The target is a bacterial DUF5615 domain-containing protein, and the sequence used here may represent a single domain of it.

Target sequence: MKVQNLRFLTDENISPKVTFFLRQQGIDVLDAKEEMWQGKADKYLMEQSYLDNRFILTHDSDFGKLAIYEGQKYHGIVYLRLRNVKFHNVIKVLEKLLPIEFDSLSRTLIVVEDARIRIRQPSEEDSG

The starting design is a minibinder of 63 residues: QRIYIRIRVSEIPPEEKNLEAWAKRRMGDKVSAVLTKDGKYLIIYLPPGSPITLAGIDFELIQ

In silico complex, binder last:
């Protein structure tokens, strides 16, 4: 399964130009701003993304913290931890990410940094 | 377009003496693997279009 075959929920802080780019690639993207979800808590967005089998695309580290430390259910997270968050750079980064193929992507945290991509795929619940 | 996987050697069972063999068992015979000079990381090279199969292991994708 390629990353470009995933379905996304873009957080309110993701530029509409990034959402448009993803849709031009044929990707099913739900935009939190278009859904009038700006101002909703991150937990609400995670719940909606989990129920609808969507990866959250976000600049916000709080989604990963909810998943890992608070045990919030999630389908997947792409956390963009970039020094340059302007839409041209985000698109450039996504162009490198989208063709990457995995055998499974459920419950995956993808942390995208300027020079590397870090992946966490837990086999079981990590909380003890 | 080539993707390289980097895994901390500490993620690998300490009884494994042949890390390339370990990588091939986990990800298939078509991968190749080499240690970094400092011995801290294993670099795994994937054939183009190969799916990545790593459960329970944190890893990095390079390039």
């Amino acid at each position: 399964m390629k990353v470009q075959n995933l379905r996304f929920l873009t957080d309110e802080n993701i530029s509409p130009k990034v959402t448009f780019f993803l849709r031009q690639q044929g990707i099913d993207v739900l935009d939190a701003k278009e859904e009038m979800w700006q101002g909703k808590a991150d937990k609400y967005l995670m719940e909606q993304s989990y129920l609808d089998n969507r990866f959250i695309l976000t600049h916000d580290s709080d989604f990963g913290k909810l998943a890992i430390y608070e045990g919030q259910k999630y389908h997947g997270i792409v956390y963009l931890r970039l020094r340059n968050v302007k839409f041209h750079n985000v698109i450039k980064v996504l162009e490198k990410l989208l063709p990457i193929e995995f055998d499974s992507l459920s419950r995956t945290l993808i942390v995208v940094e300027d020079a590397r991509i870090r992946i966490r795929q837990p086999s079981e619940e990590d909380s003890g | 377009q080539r993707i390289y996987i980097r895994i901390r050697v500490s993620e690998i069972p300490p009884e494994e003496k042949n890390l390339e063999a370990w990588a091939k068992r986990r990800m298939g015979d078509k991968v190749s693997a080499v240690l970094t000079k400092d011995g801290k990381y294993l670099i795994i090279y994937l054939p183009p279009g190969s799916p990545i199969t790593l459960a329970g292991i944190d890893f990095e994708l390079i390039q």

The site on the target consists mainly of a loop running from Ile100 to Ser104 and a stretch from Ala115 to Gln121, within which Ile117 to Arg120 form a strand. Lys96 lies nearby in a helix. The surface mixes hydrophobic side chains (Ile100, Phe102, Ile117, Ile119) with acidic ones (Glu101, Asp103) and basic ones (Arg116, Arg118, Arg120).

All structures and binding outcomes described here are computed predictions, not measurements. Every replacement is made in the binder, and each variant is built from and compared with the current lead, the best design up to that point. The first lead is the starting design, which cannot be placed on the target with confidence.

## Variant 1: positions 50 and 51

With proline in place of Ser50 and lysine in place of Pro51, the binder ranks lower. Neither this loop variant nor the starting design has a reliable placement, so contacts cannot explain the difference. The starting design remains the current lead.

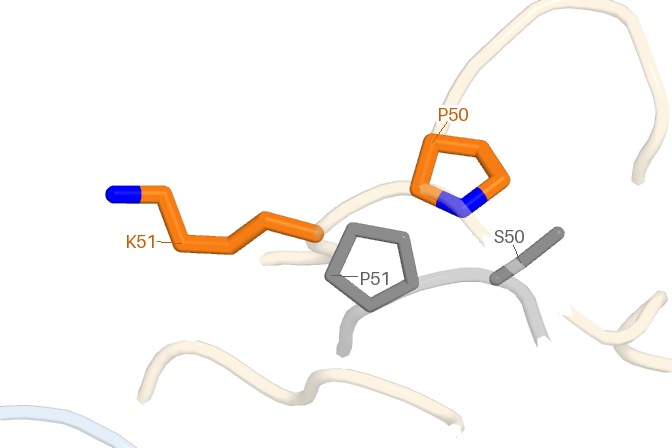
Proline at 50 and lysine at 51, with the old binder laid onto the new pose, old side chains gray and new ones orange; target residues, blue in the close-ups, are here too distant to draw. Here and below, any dashes link polar atoms that lie close in one sampled model; the text goes by what most predictions agree on, which may be fewer bonds.

## Variant 2: positions 51 and 53

Lysine in place of Pro51, with alanine in place of Thr53, gives a large predicted gain. The binder now has a well-defined placement, with Lys51 lying against target Glu101, Phe102 and Asp103, and Ala53 against Asp103. Lysine plausibly suits this acidic loop, and a small alanine may let the backbones approach closely. Lysine did not bring a gain alongside Pro50, however, and neither replacement can be credited alone. Both are carried forward.

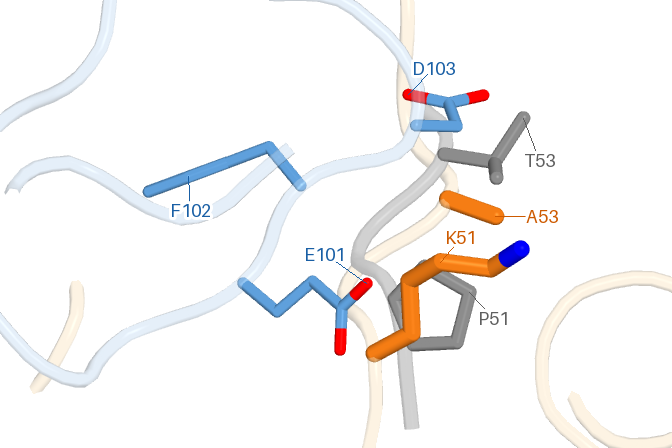
Lysine at 51 and alanine at 53, with target Glu101, Phe102 and Asp103.

## Variant 3: positions 61 and 62

Alanine in place of both Leu61 and Ile62 sharply decreases predicted affinity. In the current lead, Leu61 in the binder's fourth strand rests on target Ile100 and Ile117 and shares a backbone hydrogen bond with Ile117, whereas Ile62 only grazes target Ala115. The variant cannot be placed reliably. Lost leucine packing is the likelier cause, although the two effects are not separated.

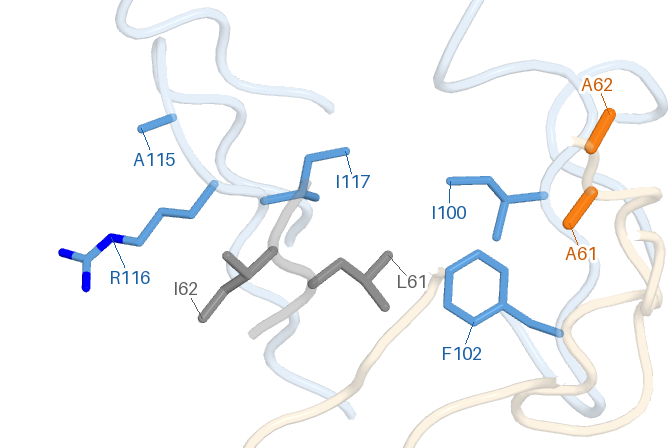
Alanines at 61 and 62, laid onto the earlier pose, with target Ile100, Phe102 and Ala115 to Ile117.

## Variant 4: positions 52 and 59

The variant with threonine in place of Ile52 and methionine in place of Phe59 ranks far lower. Both original residues contact target Phe102. Ile52 also ties the binder loop to target Glu101 and Asp103 by backbone hydrogen bonds, while Phe59, in the fourth strand, meets target Ile119 through packing and backbone bonding. No dependable pose remains, perhaps because a polar threonine and a flexible methionine cover this hydrophobic patch poorly.

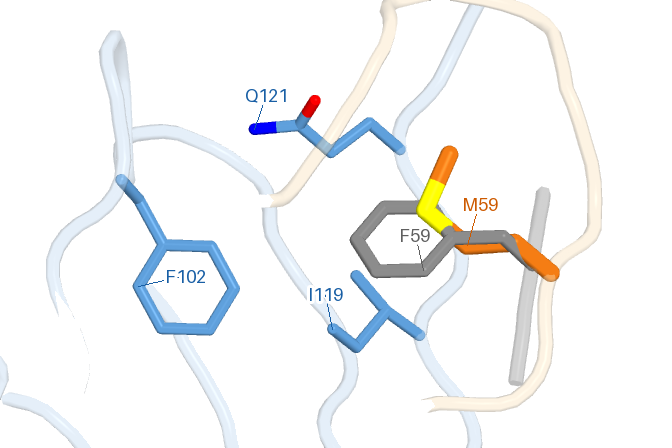
Methionine in place of Phe59, with target Phe102, Ile119 and Gln121.

## Variant 5: positions 52 and 61

Serine in place of Ile52 and lysine in place of Leu61 bring a large predicted loss. A small polar group replaces the side chain that met target Phe102, and a charged one replaces that which met Ile100 and Ile117. The placement becomes uncertain, which is consistent with these target residues needing nonpolar partners.

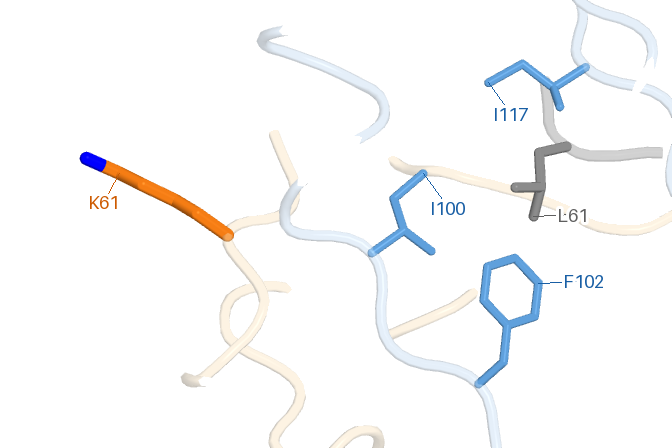
Lysine in place of Leu61, laid onto the earlier pose, with target Ile100, Phe102 and Ile117.

## Variant 6: positions 53 and 57

With isoleucine in place of Ala53 and lysine in place of Ile57, predicted affinity decreases greatly. In the current lead's loop, Ala53 sits against target Asp103, and Ile57 brushes target Ile119 and Gln121. The variant has no clear pose. A branched side chain may crowd the loop at 53, or a charge may be unwelcome at 57.

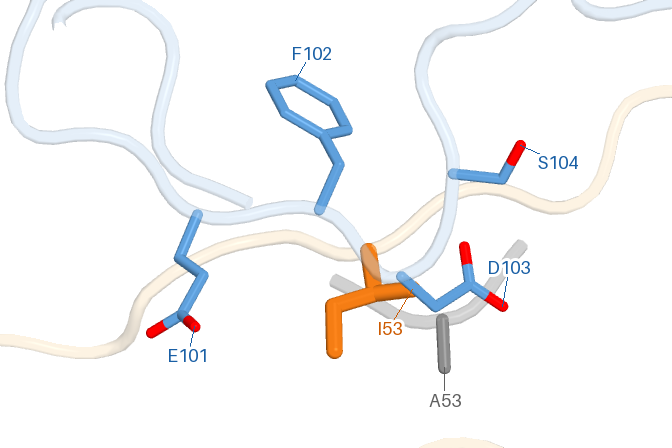
Isoleucine in place of Ala53, laid onto the earlier pose, with target Glu101 to Ser104.

## Variant 7: positions 53 and 57

Leucine in place of Ala53, combined with threonine in place of Ile57, ranks far lower. Again a larger residue beside target Asp103 accompanies a more polar one at 57, and again the placement is unreliable. Either change could be responsible, and the current lead keeps Ala53 and Ile57.

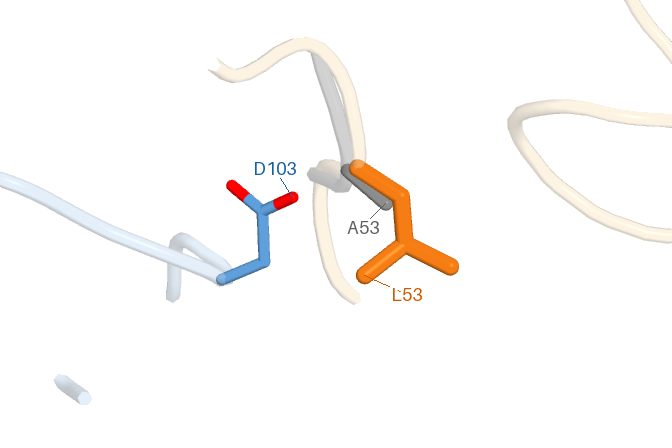
Leucine in place of Ala53, with target Asp103.

## Variant 8: positions 50 and 59

Threonine in place of Ser50 and tyrosine in place of Phe59 increase predicted affinity. Thr50, like serine, only skims target Glu101. Tyr59 keeps the packing and backbone hydrogen bond with target Ile119, which binder Leu61 now also reaches, but neither Tyr59 nor Lys51 rests on target Phe102. Tyrosine preserves the aromatic ring and adds a hydroxyl, yet these mixed contact changes do not clearly explain the gain. The variant becomes the current lead.

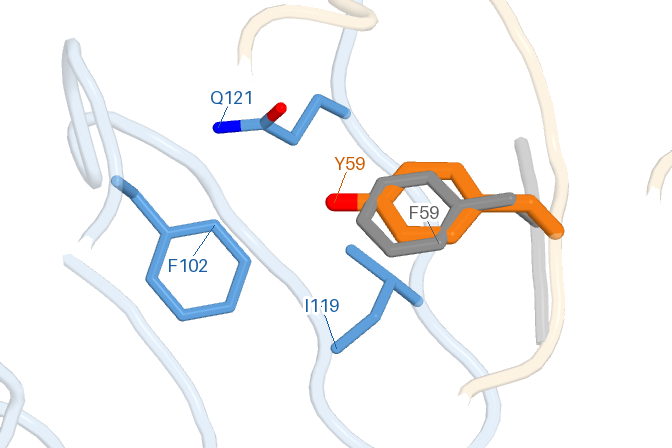
Tyrosine in place of Phe59, with target Phe102, Ile119 and Gln121.

## Variant 9: positions 49 and 59

Arginine in place of Gly49, with tryptophan in place of Tyr59, produces a large predicted loss. Gly49 had made glancing contact with target Glu101 and Tyr59 had lain against Ile119, but the variant has no trustworthy pose. Tryptophan may be too bulky here, or the binder loop may depend on the backbone freedom of glycine.

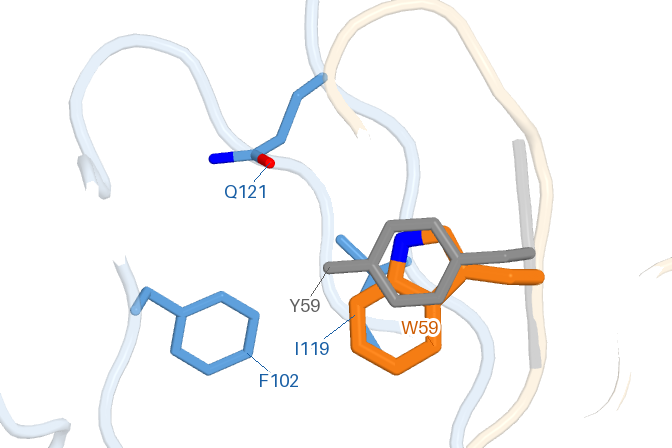
Tryptophan in place of Tyr59, with target Phe102, Ile119 and Gln121.

## Variant 10: positions 3 and 57

With methionine in place of both Ile3 and Ile57, the design ranks higher. Their own contacts are unchanged: Met3, in the first strand, rests on target Ile100, and Met57 lightly touches Ile119 and Gln121. Elsewhere, binder Lys51 gains packing against target Phe102 and Asp103, and binder Asp58 takes over from Gly56 in hydrogen bonding to the backbone of target Gln121. Flexible but still hydrophobic side chains may allow their neighbours to settle. Both methionines pass into the current lead.

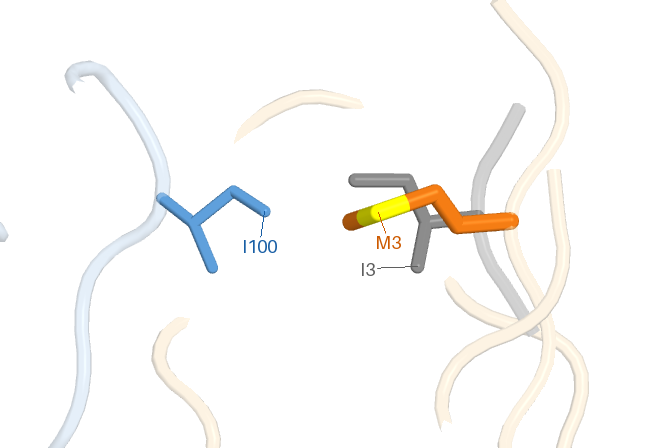
Methionine in place of Ile3, with target Ile100.

## Variant 11: positions 51 and 53

Arginine in place of both Lys51 and Ala53 gives a predicted loss. Arg51 still lies along target Glu101 and Phe102 but gives up Asp103, which Arg53 contacts as alanine did. Binder Tyr59 also gains contact with Phe102. Neither arginine forms a modelled salt bridge, so the added bulk may bring little in return, even beside an acidic loop.

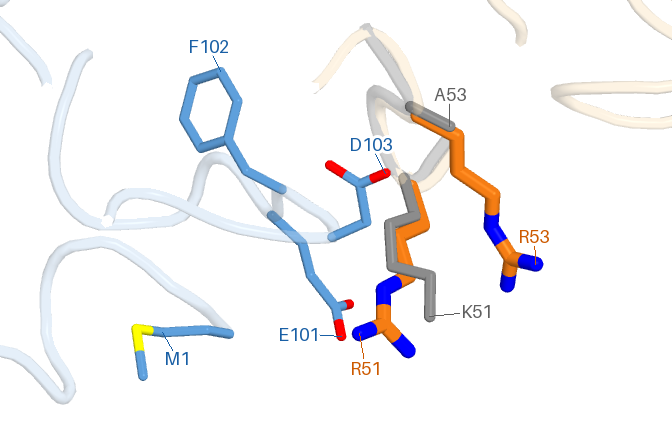
Arginines at 51 and 53, with target Met1, Glu101, Phe102 and Asp103.

## Variant 12: positions 57 and 58

A design carrying serine in place of Met57 and isoleucine in place of Asp58 ranks far lower. Met57 had only marginal contacts, but Asp58, in the fourth strand, had packed against target Arg120, formed a salt bridge with it and bonded to the backbone of Gln121. The binder now shifts, and neither new residue holds a consistent contact. Isoleucine cannot supply the polar interactions of aspartate, which probably contributes.

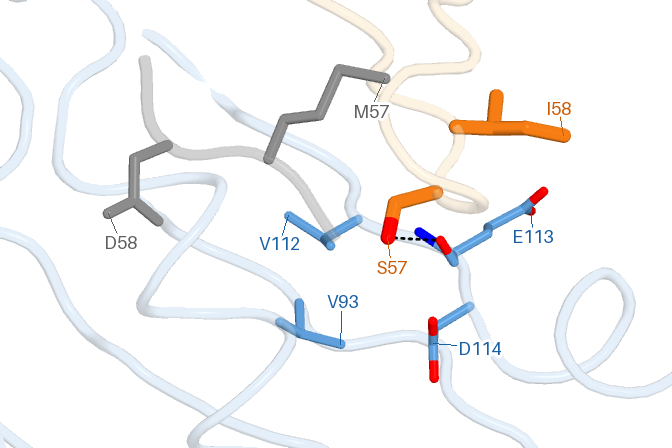
Serine at 57 and isoleucine at 58, with the old binder laid onto the new pose and target Val93, Val112, Glu113 and Asp114.

## Variant 13: positions 55 and 56

Arginine in place of Ala55 and threonine in place of Gly56 decrease predicted affinity steeply. The original loop residues sit at the fringe of the interface, both near target Gln121 and Ala55 also near Asp103 and Ser104. Such light contacts hardly explain why the placement becomes uncertain, but the loop may need small residues to turn.

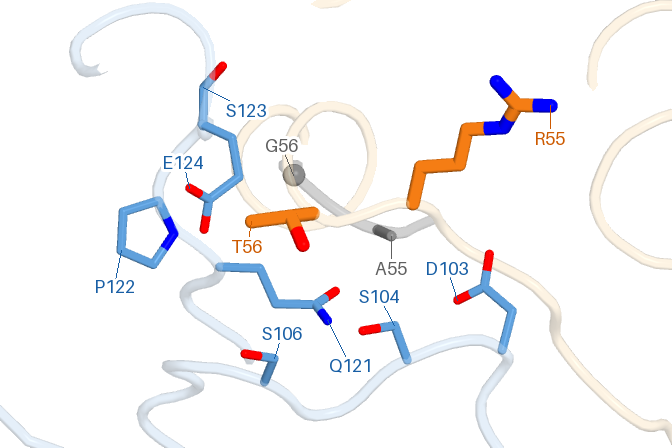
Arginine at 55 and threonine at 56, laid onto the earlier pose, with target residues including Asp103, Ser104 and Gln121.

## Variant 14: positions 3 and 51

For glutamate in place of Met3 and threonine in place of Lys51, the predicted loss is large. Glutamate puts a charge where methionine met target Ile100, and threonine lacks the reach of lysine across target Glu101 to Asp103. Either mismatch could explain why the binder no longer docks convincingly.

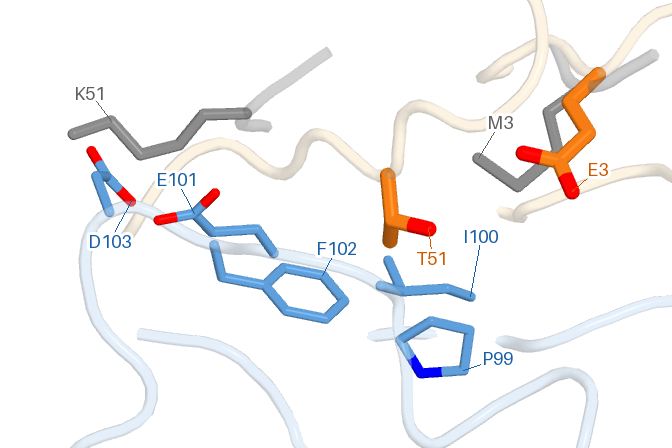
Glutamate at 3 and threonine at 51, laid onto the earlier pose, with target Pro99 to Asp103.

## Variant 15: positions 53 and 54

With arginine in place of Ala53 and lysine in place of Leu54, the binder ranks far lower. Ala53 had rested on target Asp103, with Leu54 just reaching Asp103 and Gln121, and no reliable pose survives. Because Arg53 was compatible with a pose in variant 11, suspicion falls on removing Leu54, which may support the binder's own loop.

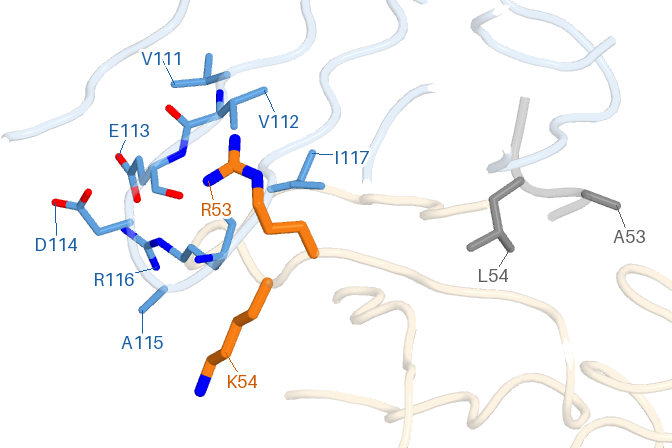
Arginine at 53 and lysine at 54, laid onto the earlier pose, with target Val111 to Ile117.

## Variant 16: positions 60 and 63

Arginine in place of Glu60 and tyrosine in place of Gln63 cause a large predicted loss. Glu60, in the fourth strand, had formed a salt bridge with target Arg116. Arg60 instead lies against Arg118 and brings positive charge close to both target arginines, making repulsion a likely cause. Tyr63 packs against target Lys96 and Ile117, where glutamine only grazed Lys96, and binder Arg6 is no longer near the like-charged Arg116. However, binder Met3 loses target Ile100, and Leu61 loses its contact with Phe102.

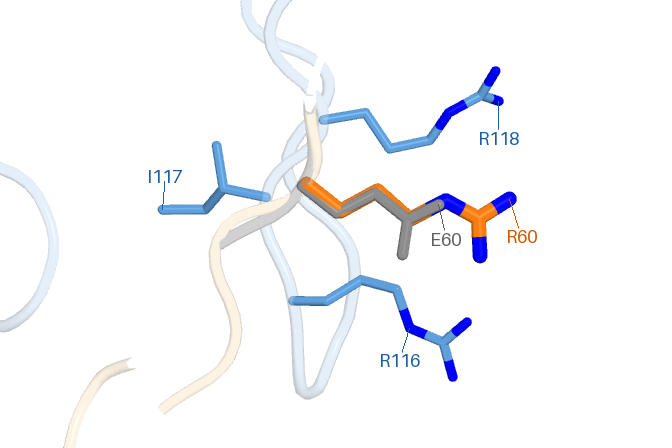
Arginine in place of Glu60, with target Arg116, Ile117 and Arg118.

## Variant 17: positions 55 and 59

With glutamine in place of Ala55 and leucine in place of Tyr59, predicted affinity decreases sharply. The variant cannot be positioned with confidence. Leucine may fail to reproduce the flat ring against target Ile119, although a larger residue at the lightly contacting position 55 could also disturb the loop. Neither replacement is kept.

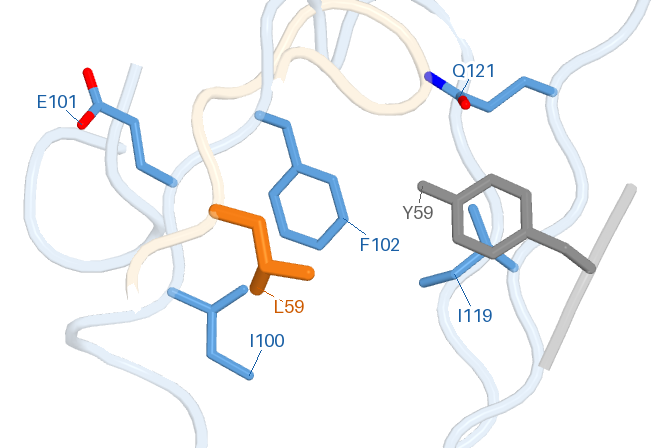
Leucine in place of Tyr59, laid onto the earlier pose, with target Ile100 to Phe102, Ile119 and Gln121.

## What the target wants from a binder

The best design overall is variant 10, which ranks far higher than the start and has a confidently predicted interface. It carries the replacements Met3, Thr50, Lys51, Ala53, Met57 and Tyr59.

Final sequence: QRMYIRIRVSEIPPEEKNLEAWAKRRMGDKVSAVLTKDGKYLIIYLPPGTKIALAGMDYELIQ

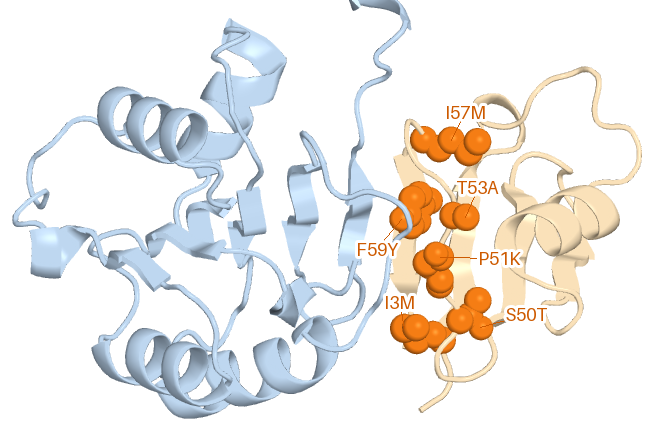
The final complex, with the target pale blue, the binder pale orange and side chains that differ from the start as orange spheres.

The predictions favor a binder that makes backbone hydrogen bonds to both parts of the site, from Ile52 to target Glu101 and Asp103, and from Tyr59 and Leu61 to target Ile119 and Ile117. Around these bonds they favor nonpolar side chains at binder positions 3, 52 and 61, covering target Ile100, Phe102 and Ile117, and a single aromatic ring at 59 against Ile119. Acidic residues at 58 and 60 pair with target Arg120 and Arg116, while lysine at 51 and alanine at 53 fit the acidic loop.

Because the replacements came in pairs, preferences at single positions remain inferences. With that caution, the predictions disfavor shrinking the nonpolar anchors or making them polar, putting tryptophan or a nonaromatic residue at 59, and removing or reversing the charges at 58 and 60. They also argue against enlarging Gly49, Ala53, Ala55 or Gly56, or placing polar residues at 54 and 57, even though most of these positions make little contact with the target.